User: The target is the outer membrane lipoprotein carrier protein LolA: MRFFWMFLCLTTLLFAKIDHFKTIQSDFTQKVTNDQNKTITYEGMFYATNDKKALWIYEKPVAKKIYFNNTHVLIIEPELEQAIITTLDNTPNIAQLLQDAKEIAPNKYVTKFMDTTYTIFAHKESIDKVVYRDKLDNAVEISFSNQTTNLFLDEELFRAEIPRGYDVVRE
The starting design is a 64-residue minibinder: MKRLSFKEREQQLMEKFKEALKEQGPTGLEPDDPEFLDMFIRARRGLPESPEDPRELYAKITSQ

A model of the two together, with the target as the first chain:
């Protein structure tokens, strides 16, 4: 009976950790599957803060970076020599959405943004994966590994610069 | 030589995607598979195209 309280405390800590990380970094694998069951797999690294900054560095199959701040999203595609400035409505900051997620079952959380529902699987102090359908009706699964929370992240990490000569598109 | 057009760079990117997909194992995609092109375009459309000319936008943000 006395160990029952310790179990409840651990459950509370797991929920609080999802809501209270200051920083997070992780490797990720993103699988995008269309309605013909064809899949493209992306790999990279992800960094985020609790104050709405994030950086997703796609390394495979080709390089791409996505910078998030409070107001804008900047997508850098070196192979296209293109930068896209867009809004959070078009490219949601998933890391920020995780902080609004509500537990609906053990280790399973849900949040909504615009007309998209995000399902988050997390346990203990880590996020395991995020699943949703994108605006093009592809099934998206983002899996996380080698995750560290509350590491100091230099603010320069999140400072984006558009290389000279890039095409710039604003949406 | 000179800088490739955006369409030429996009075509080169599609070829890189095709080569990388061979390394991902059996995805069911062939090099010229219509499903690959559709998935590549659908992935790009997850970022809605701006109606604004990119050169005009770039001029605005770099002229300051």
């Amino acid at each position: 009976m006395r160990f029952f309280w310790m179990f409840l405390c651990l459950t509370t800590l797991l929920f609080a950790k999802i809501d209270h990380f200051k920083t997070i970094q992780s490797d990720f694998t993103q699988k995008v599957t269309n309605d013909q069951n064809k899949t493209i797999t992306y790999e990279g690294m992800f960094y985020a803060t609790n104050d709405k900054k994030a950086l997703w560095i796609y390394e495979k199959p080709v390089a791409k970076k996505i910078y998030f701040n409070n107001t804008h999203v900047l997508i850098i595609e070196p192979e296209l020599e293109q930068a896209i400035i867009t809004t959070l409505d078009n490219t949601p900051n998933i890391a920020q959405l995780l902080q609004d997620a509500k537990e609906i079952a053990p280790n399973k959380y849900v949040t909504k943004f615009m007309d998209t529902t995000y399902t988050i699987f997390a346990h203990k102090e880590s996020i395991d994966k995020v699943v949703y359908r994108d605006k093009l009706d592809n099934a998206v699964e983002i899996s996380f590994s080698n995750q560290t929370t509350n590491l100091f992240l230099d603010e320069e990490l999140f400072r984006a610069e558009i290389p000279r000569g890039y095409d710039v598109v604003r949406e | 030589m000179k800088r490739l057009s955006f369409k030429e760079r996009e075509q080169q990117l599609m070829e890189k995607f095709k080569e990388a997909l061979k390394e991902q194992g059996p995805t069911g995609l062939e090099p010229d598979d219509p499903e690959f092109l559709d998935m590549f375009i659908r992935a790009r459309r997850g970022l809605p195209e701006s109606p604004e000319d990119p050169r005009e936008l770039y001029a605005k943000i770099t002229s300051q």
How does it sit?

Advisor: Every structure and outcome here comes from prediction, not measurement. The binder's first helix lays F6, L13, F17 and L21 across a target surface that includes L80, V62, P61 and I40. Its second helix reaches target V32, N34 and E77, while binder R3 forms salt bridges with target E81 and D167. This is the working design until a variant outranks it.

User: What does L21P do in the first helix?

Advisor: L21 rests against target I40. Proline is predicted to be severely damaging. No reliable pose emerges, probably because proline lacks the backbone NH needed to continue the helix.

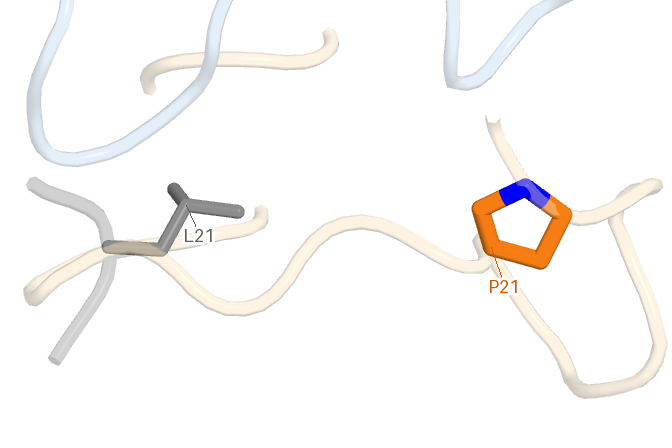
L21P, with the old side chain gray and the new orange; target residues, otherwise blue, are too distant to appear. Each close-up shows one of several predicted models, with close polar atoms joined by dashes; the text goes by what most predictions agree on, which may be fewer bonds.

User: And E49R, in the loop after the second helix?

Advisor: E49 has no consistent target contact. The variant scores about level. The pose shifts and arginine pairs with target D35, a salt bridge perhaps too exposed to add much.

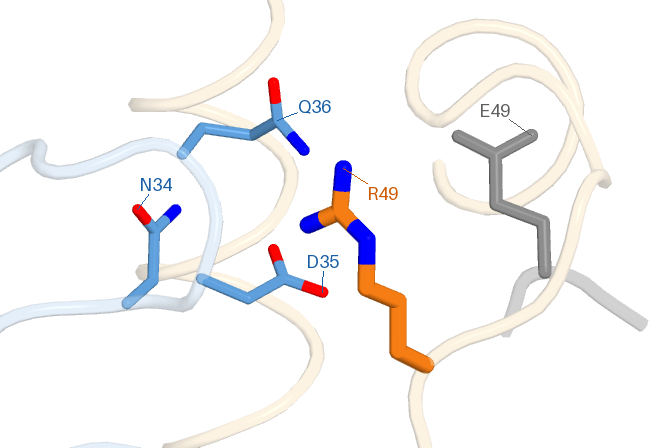
E49R with target N34, D35 and Q36.

User: What about E49F?

Advisor: Replacing that same unengaged glutamate, this variant comes out far ahead in the prediction and becomes the working design. The pose shifts, and F49 nestles among target W56, P92, I94, L97, V130 and I142, its backbone hydrogen bonding to target Y118 and Y132. Burying a nonpolar ring in this hydrophobic pocket likely supplies what neither charged residue can.

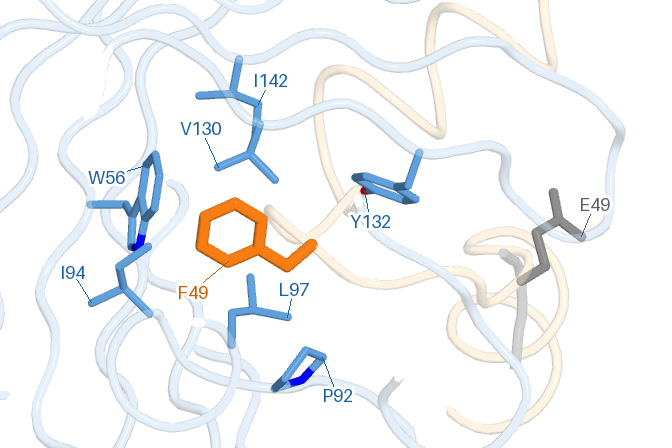
E49F with target W56, I94, L97, V130 and I142.

User: How does L47Q fare in that loop?

Advisor: L47 now lies against target I66, F68 and I75. Glutamine is predicted to be tolerated, without earning a place. It touches target F68 and T91, so contacts suited to a more polar side chain may offset the lost packing.

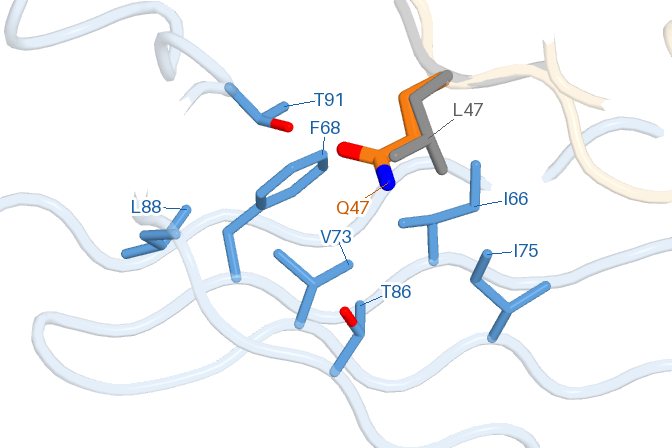
L47Q with target I66, F68, I75 and T91.

User: And its neighbour, P48M?

Advisor: P48 sits against target W56, Y58 and F68. The modelled interface deteriorates sharply, so proline stays. Methionine reaches further, to target F28, Q30 and I142, but binder S50 and E52 lose their hydrogen bonds to target T91 and N90. Proline's rigidity probably holds the loop in a shape that fits.

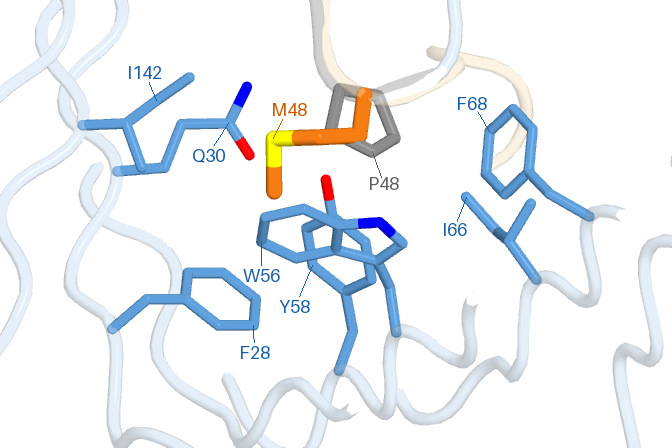
P48M with target F28, Q30, W56, Y58 and F68.

User: What happens with E52L, further along the loop?

Advisor: E52 hydrogen bonds to target N90 and forms a salt bridge with target K135. The score hardly moves, and glutamate remains. Leucine keeps only packing against N90, suggesting those polar bonds bring little net benefit.

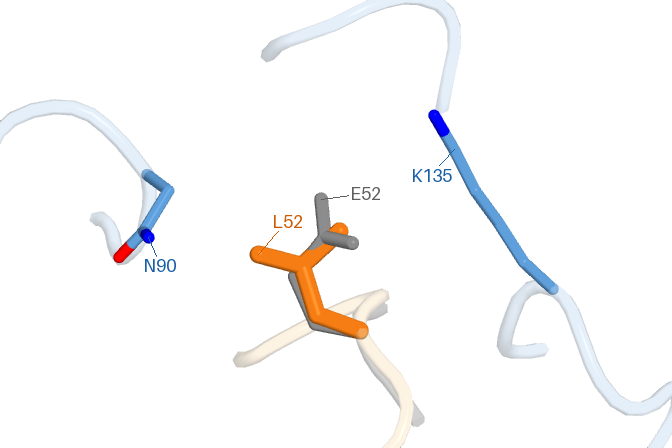
E52L with target N90 and K135.

User: What about R55F in the third helix?

Advisor: R55 only grazes target L136. The variant is much less likely to bind, by the model, and is dropped. Phenylalanine finds no stable partner, and elsewhere binder E35, R42 and L47 lose interactions with target K38, V32 and F68, respectively. The local contacts do not explain so large a decline.

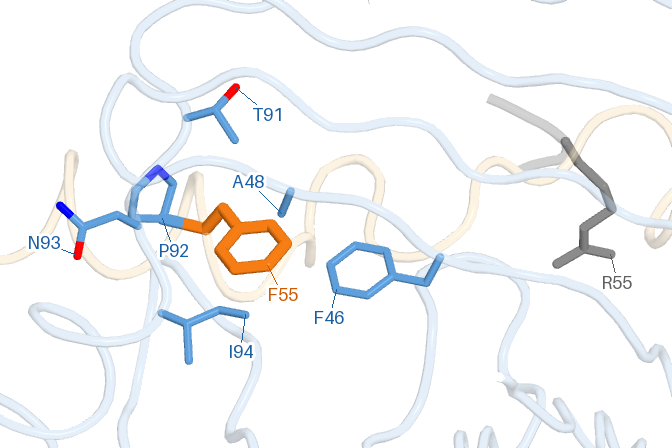
R55F with target F46, T91, P92 and I94.

User: And D33Y, in the loop before the second helix?

Advisor: D33 forms a salt bridge with target K38. The prediction is essentially unchanged, so aspartate stays. Tyrosine makes no lasting contact, which suggests the bridge is dispensable.

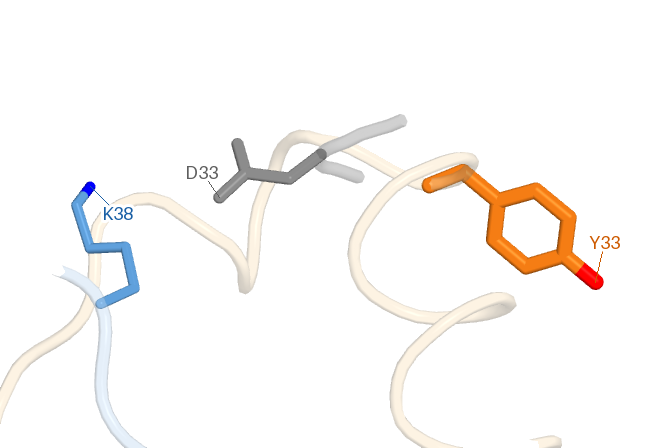
D33Y with target K38.

User: What does F49M do in the pocket?

Advisor: F49 occupies the hydrophobic site around target W56 and I94. Methionine scores about the same, and phenylalanine is kept. M49 still meets target W56, I94, L97 and V130 and preserves the backbone hydrogen bonds. The pocket seems to need a sizeable nonpolar group, aromatic or not.

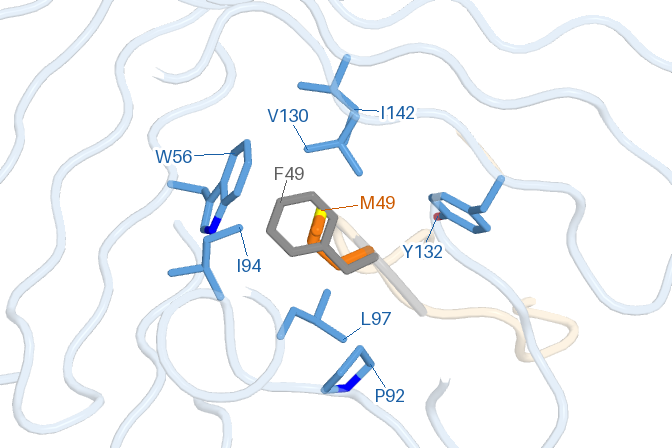
F49M with target W56, I94, L97 and V130.

User: How about G46E, where that loop begins?

Advisor: The G46 backbone hydrogen bonds to target K64. The substitution is predicted to be neutral and is not adopted. Glutamate keeps that bond, adds one to target Q30 and touches target Y42. Binder F17 and L21 both lose target I40, possibly cancelling the gain.

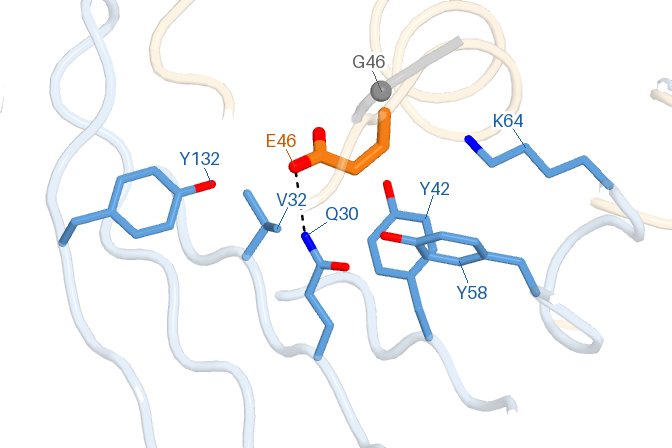
G46E with target Q30, Y42 and K64.

User: Back in the first helix, what about L21F?

Advisor: L21 leans on target I40. Phenylalanine is inferior by the score, so leucine stays. The ring still touches I40, but binder Q24 loses its packing against target T41. The extra bulk may fit poorly against this strand.

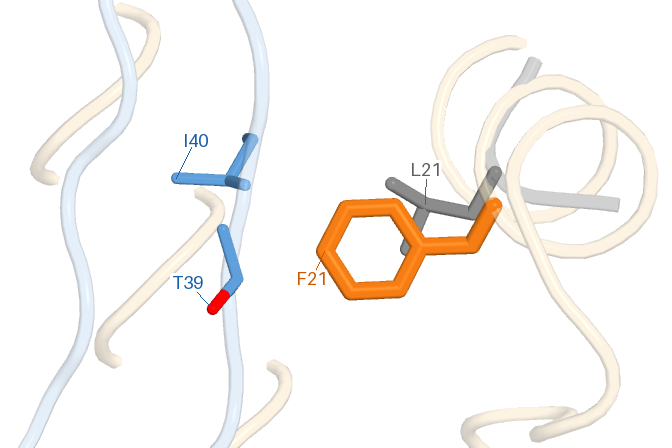
L21F with target T39 and I40.

User: And E35V in the second helix?

Advisor: E35 contacts target Q36 and pairs with target K38. The variant ties in the prediction, leaving the working design as it is. Valine just brushes target N34 and Q36, while binder M39 picks up packing against K38, perhaps compensating.

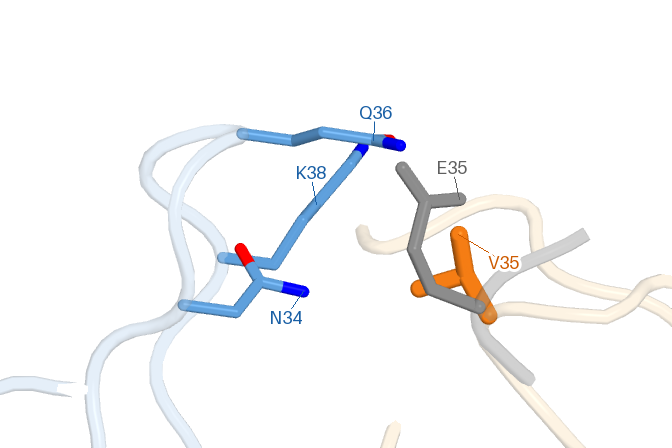
E35V with target N34, Q36 and K38.

User: What does P26I do, in the loop after the first helix?

Advisor: P26 has no regular contact with the target. The modelled interface improves, and P26I joins E49F in the working design. Isoleucine lies against target K38, as does binder M39, and binder E35 gains a hydrogen bond to target N34. Lysine's long carbon chain plausibly offers a nonpolar surface, though freeing the loop from proline could also help.

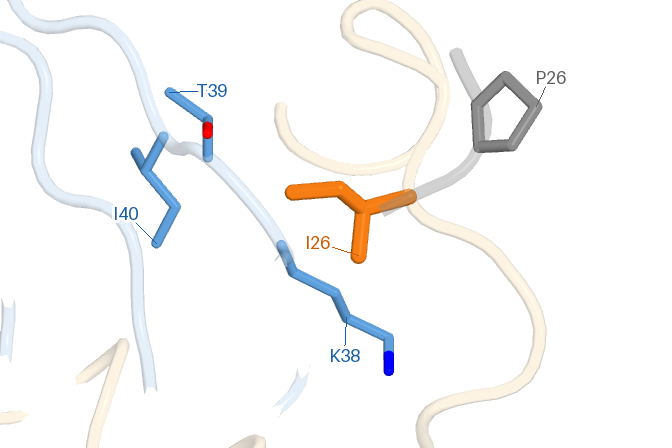
P26I with target K38, T39 and I40.

User: How does R44K fare in the second helix?

Advisor: R44 forms a salt bridge with target E77, touches target L80 and bonds through its backbone to target K64. Lysine is predicted to be tolerated, but is not carried forward. It contacts that patch only lightly. New packing of binder F17 and I26 against target I40 may make up the difference.

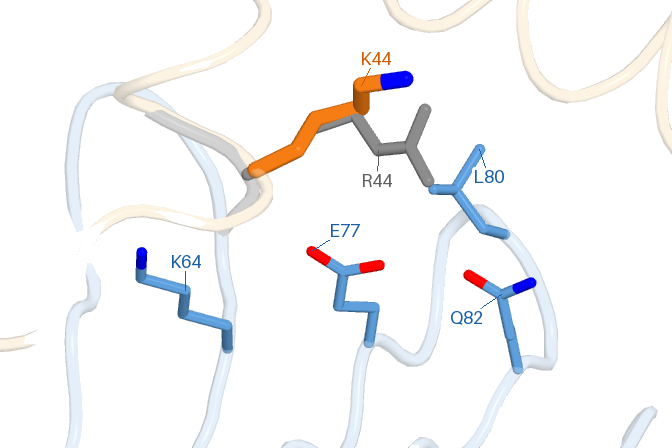
R44K with target K64, E77, L80 and Q82.

User: And R45V beside it?

Advisor: R45 rests on target I84. Valine is superior by the score and enters the working design. It merely skims target K64, I75, E77 and I84, but the binder's R42 backbone now bonds to target K64, and binder Q64 to the backbone of target R170. A small, uncharged side chain near K64 may let the helix settle more favourably.

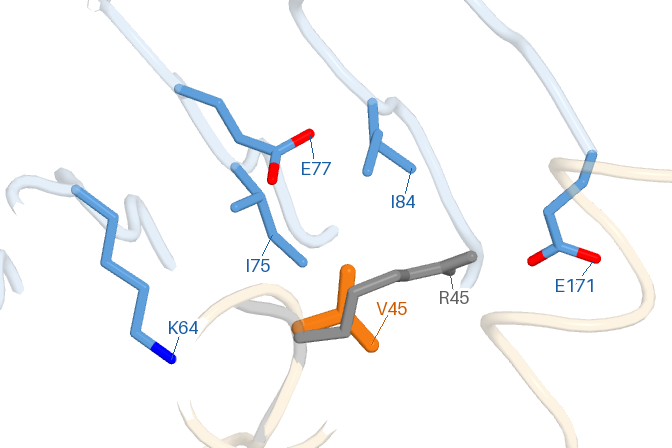
R45V with target K64, I75, E77 and I84.

User: What about M39W in the same helix?

Advisor: M39 covers target K38 and I40. The model finds binding about equally likely, so methionine remains. Tryptophan extends to target V32 and N34, but binder E35 loses its contacts with target N34 and Q36. The larger ring seems to gain at its neighbour's expense.

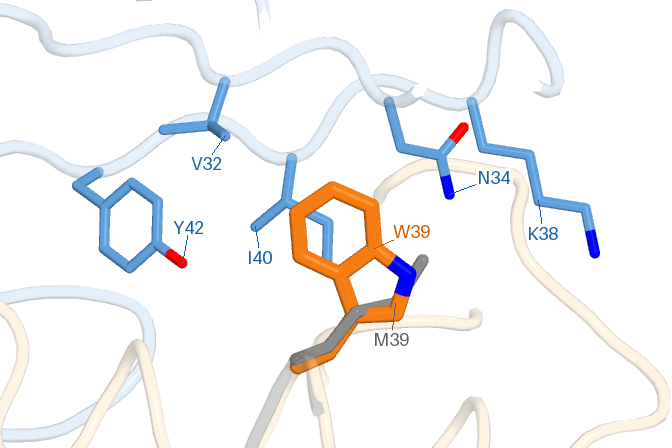
M39W with target V32, N34, K38 and I40.

User: And K60A in the third helix?

Advisor: K60 lies against target E171 and forms a salt bridge with it. The modelled interface holds steady, and lysine stays. Alanine still touches E171, so the charge pairing appears to matter little.

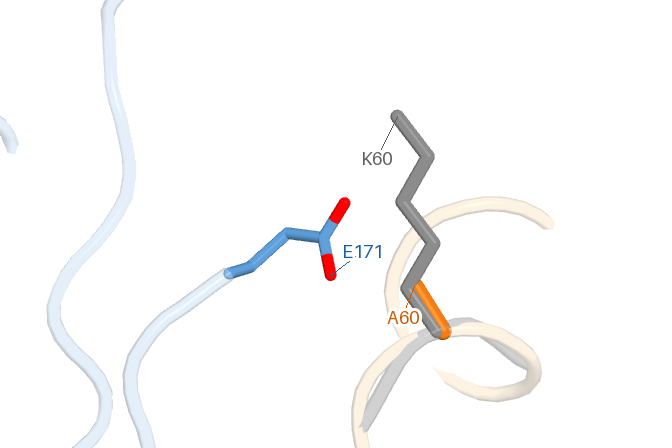
K60A with target E171.

User: What does E10M do in the first helix?

Advisor: E10 makes only glancing contact with target L80. The variant comes out level in the prediction and is set aside. Methionine settles against L80, but binder R3 and K60 lose salt bridges to target D167 and E171, which may offset the added packing.

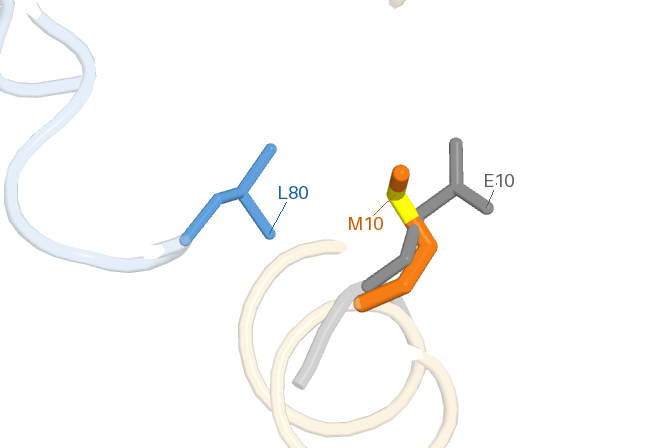
E10M with target L80.

User: And R3K, near the N-terminus?

Advisor: R3 pairs with target E81 and D167 and hydrogen bonds to the backbone of target G165. Lysine makes no clear difference to the score, so arginine is retained. K3 holds no steady contact, while binder R9 switches its salt bridge from D167 to E81, perhaps covering part of the loss.

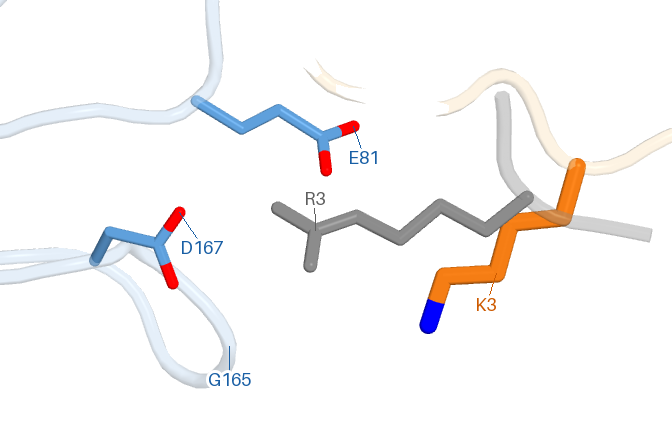
R3K with target E81, G165 and D167.

User: Which design is best overall?

Advisor: The one carrying P26I, R45V and E49F, which ranks far above the start and has a confidently predicted interface: MKRLSFKEREQQLMEKFKEALKEQGITGLEPDDPEFLDMFIRARVGLPFSPEDPRELYAKITSQ

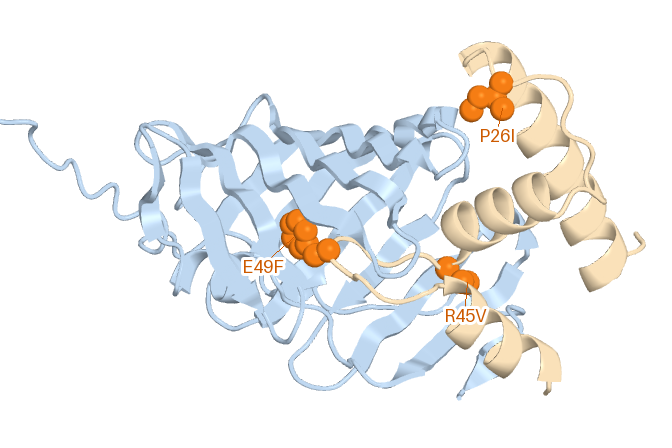
The final complex, with LolA pale blue, the binder pale orange, and the side chains from P26I, R45V and E49F as orange spheres.

User: What does this target want from a binder?

Advisor: Above all, the predictions favour a sizeable nonpolar residue, phenylalanine or methionine, at binder position 49, reaching the pocket lined by target W56, I94, L97 and V130. Beside it they favour P48, probably to shape the loop. Smaller gains come from isoleucine at 26, against target K38 and I40, and compact valine at 45. In the first helix, F6, L13, F17 and L21 provide nonpolar packing, though only L21 is varied here.

Individual salt bridges look negotiable, since those from binder positions 3, 33, 35, 44, 52 and 60 can each go at little predicted cost. The predictions argue against a charge at 49, methionine at 48, proline or phenylalanine at 21, and phenylalanine at 55. They also favour side chains that fit without disturbing their neighbours, as added contacts often bring no gain when others are lost.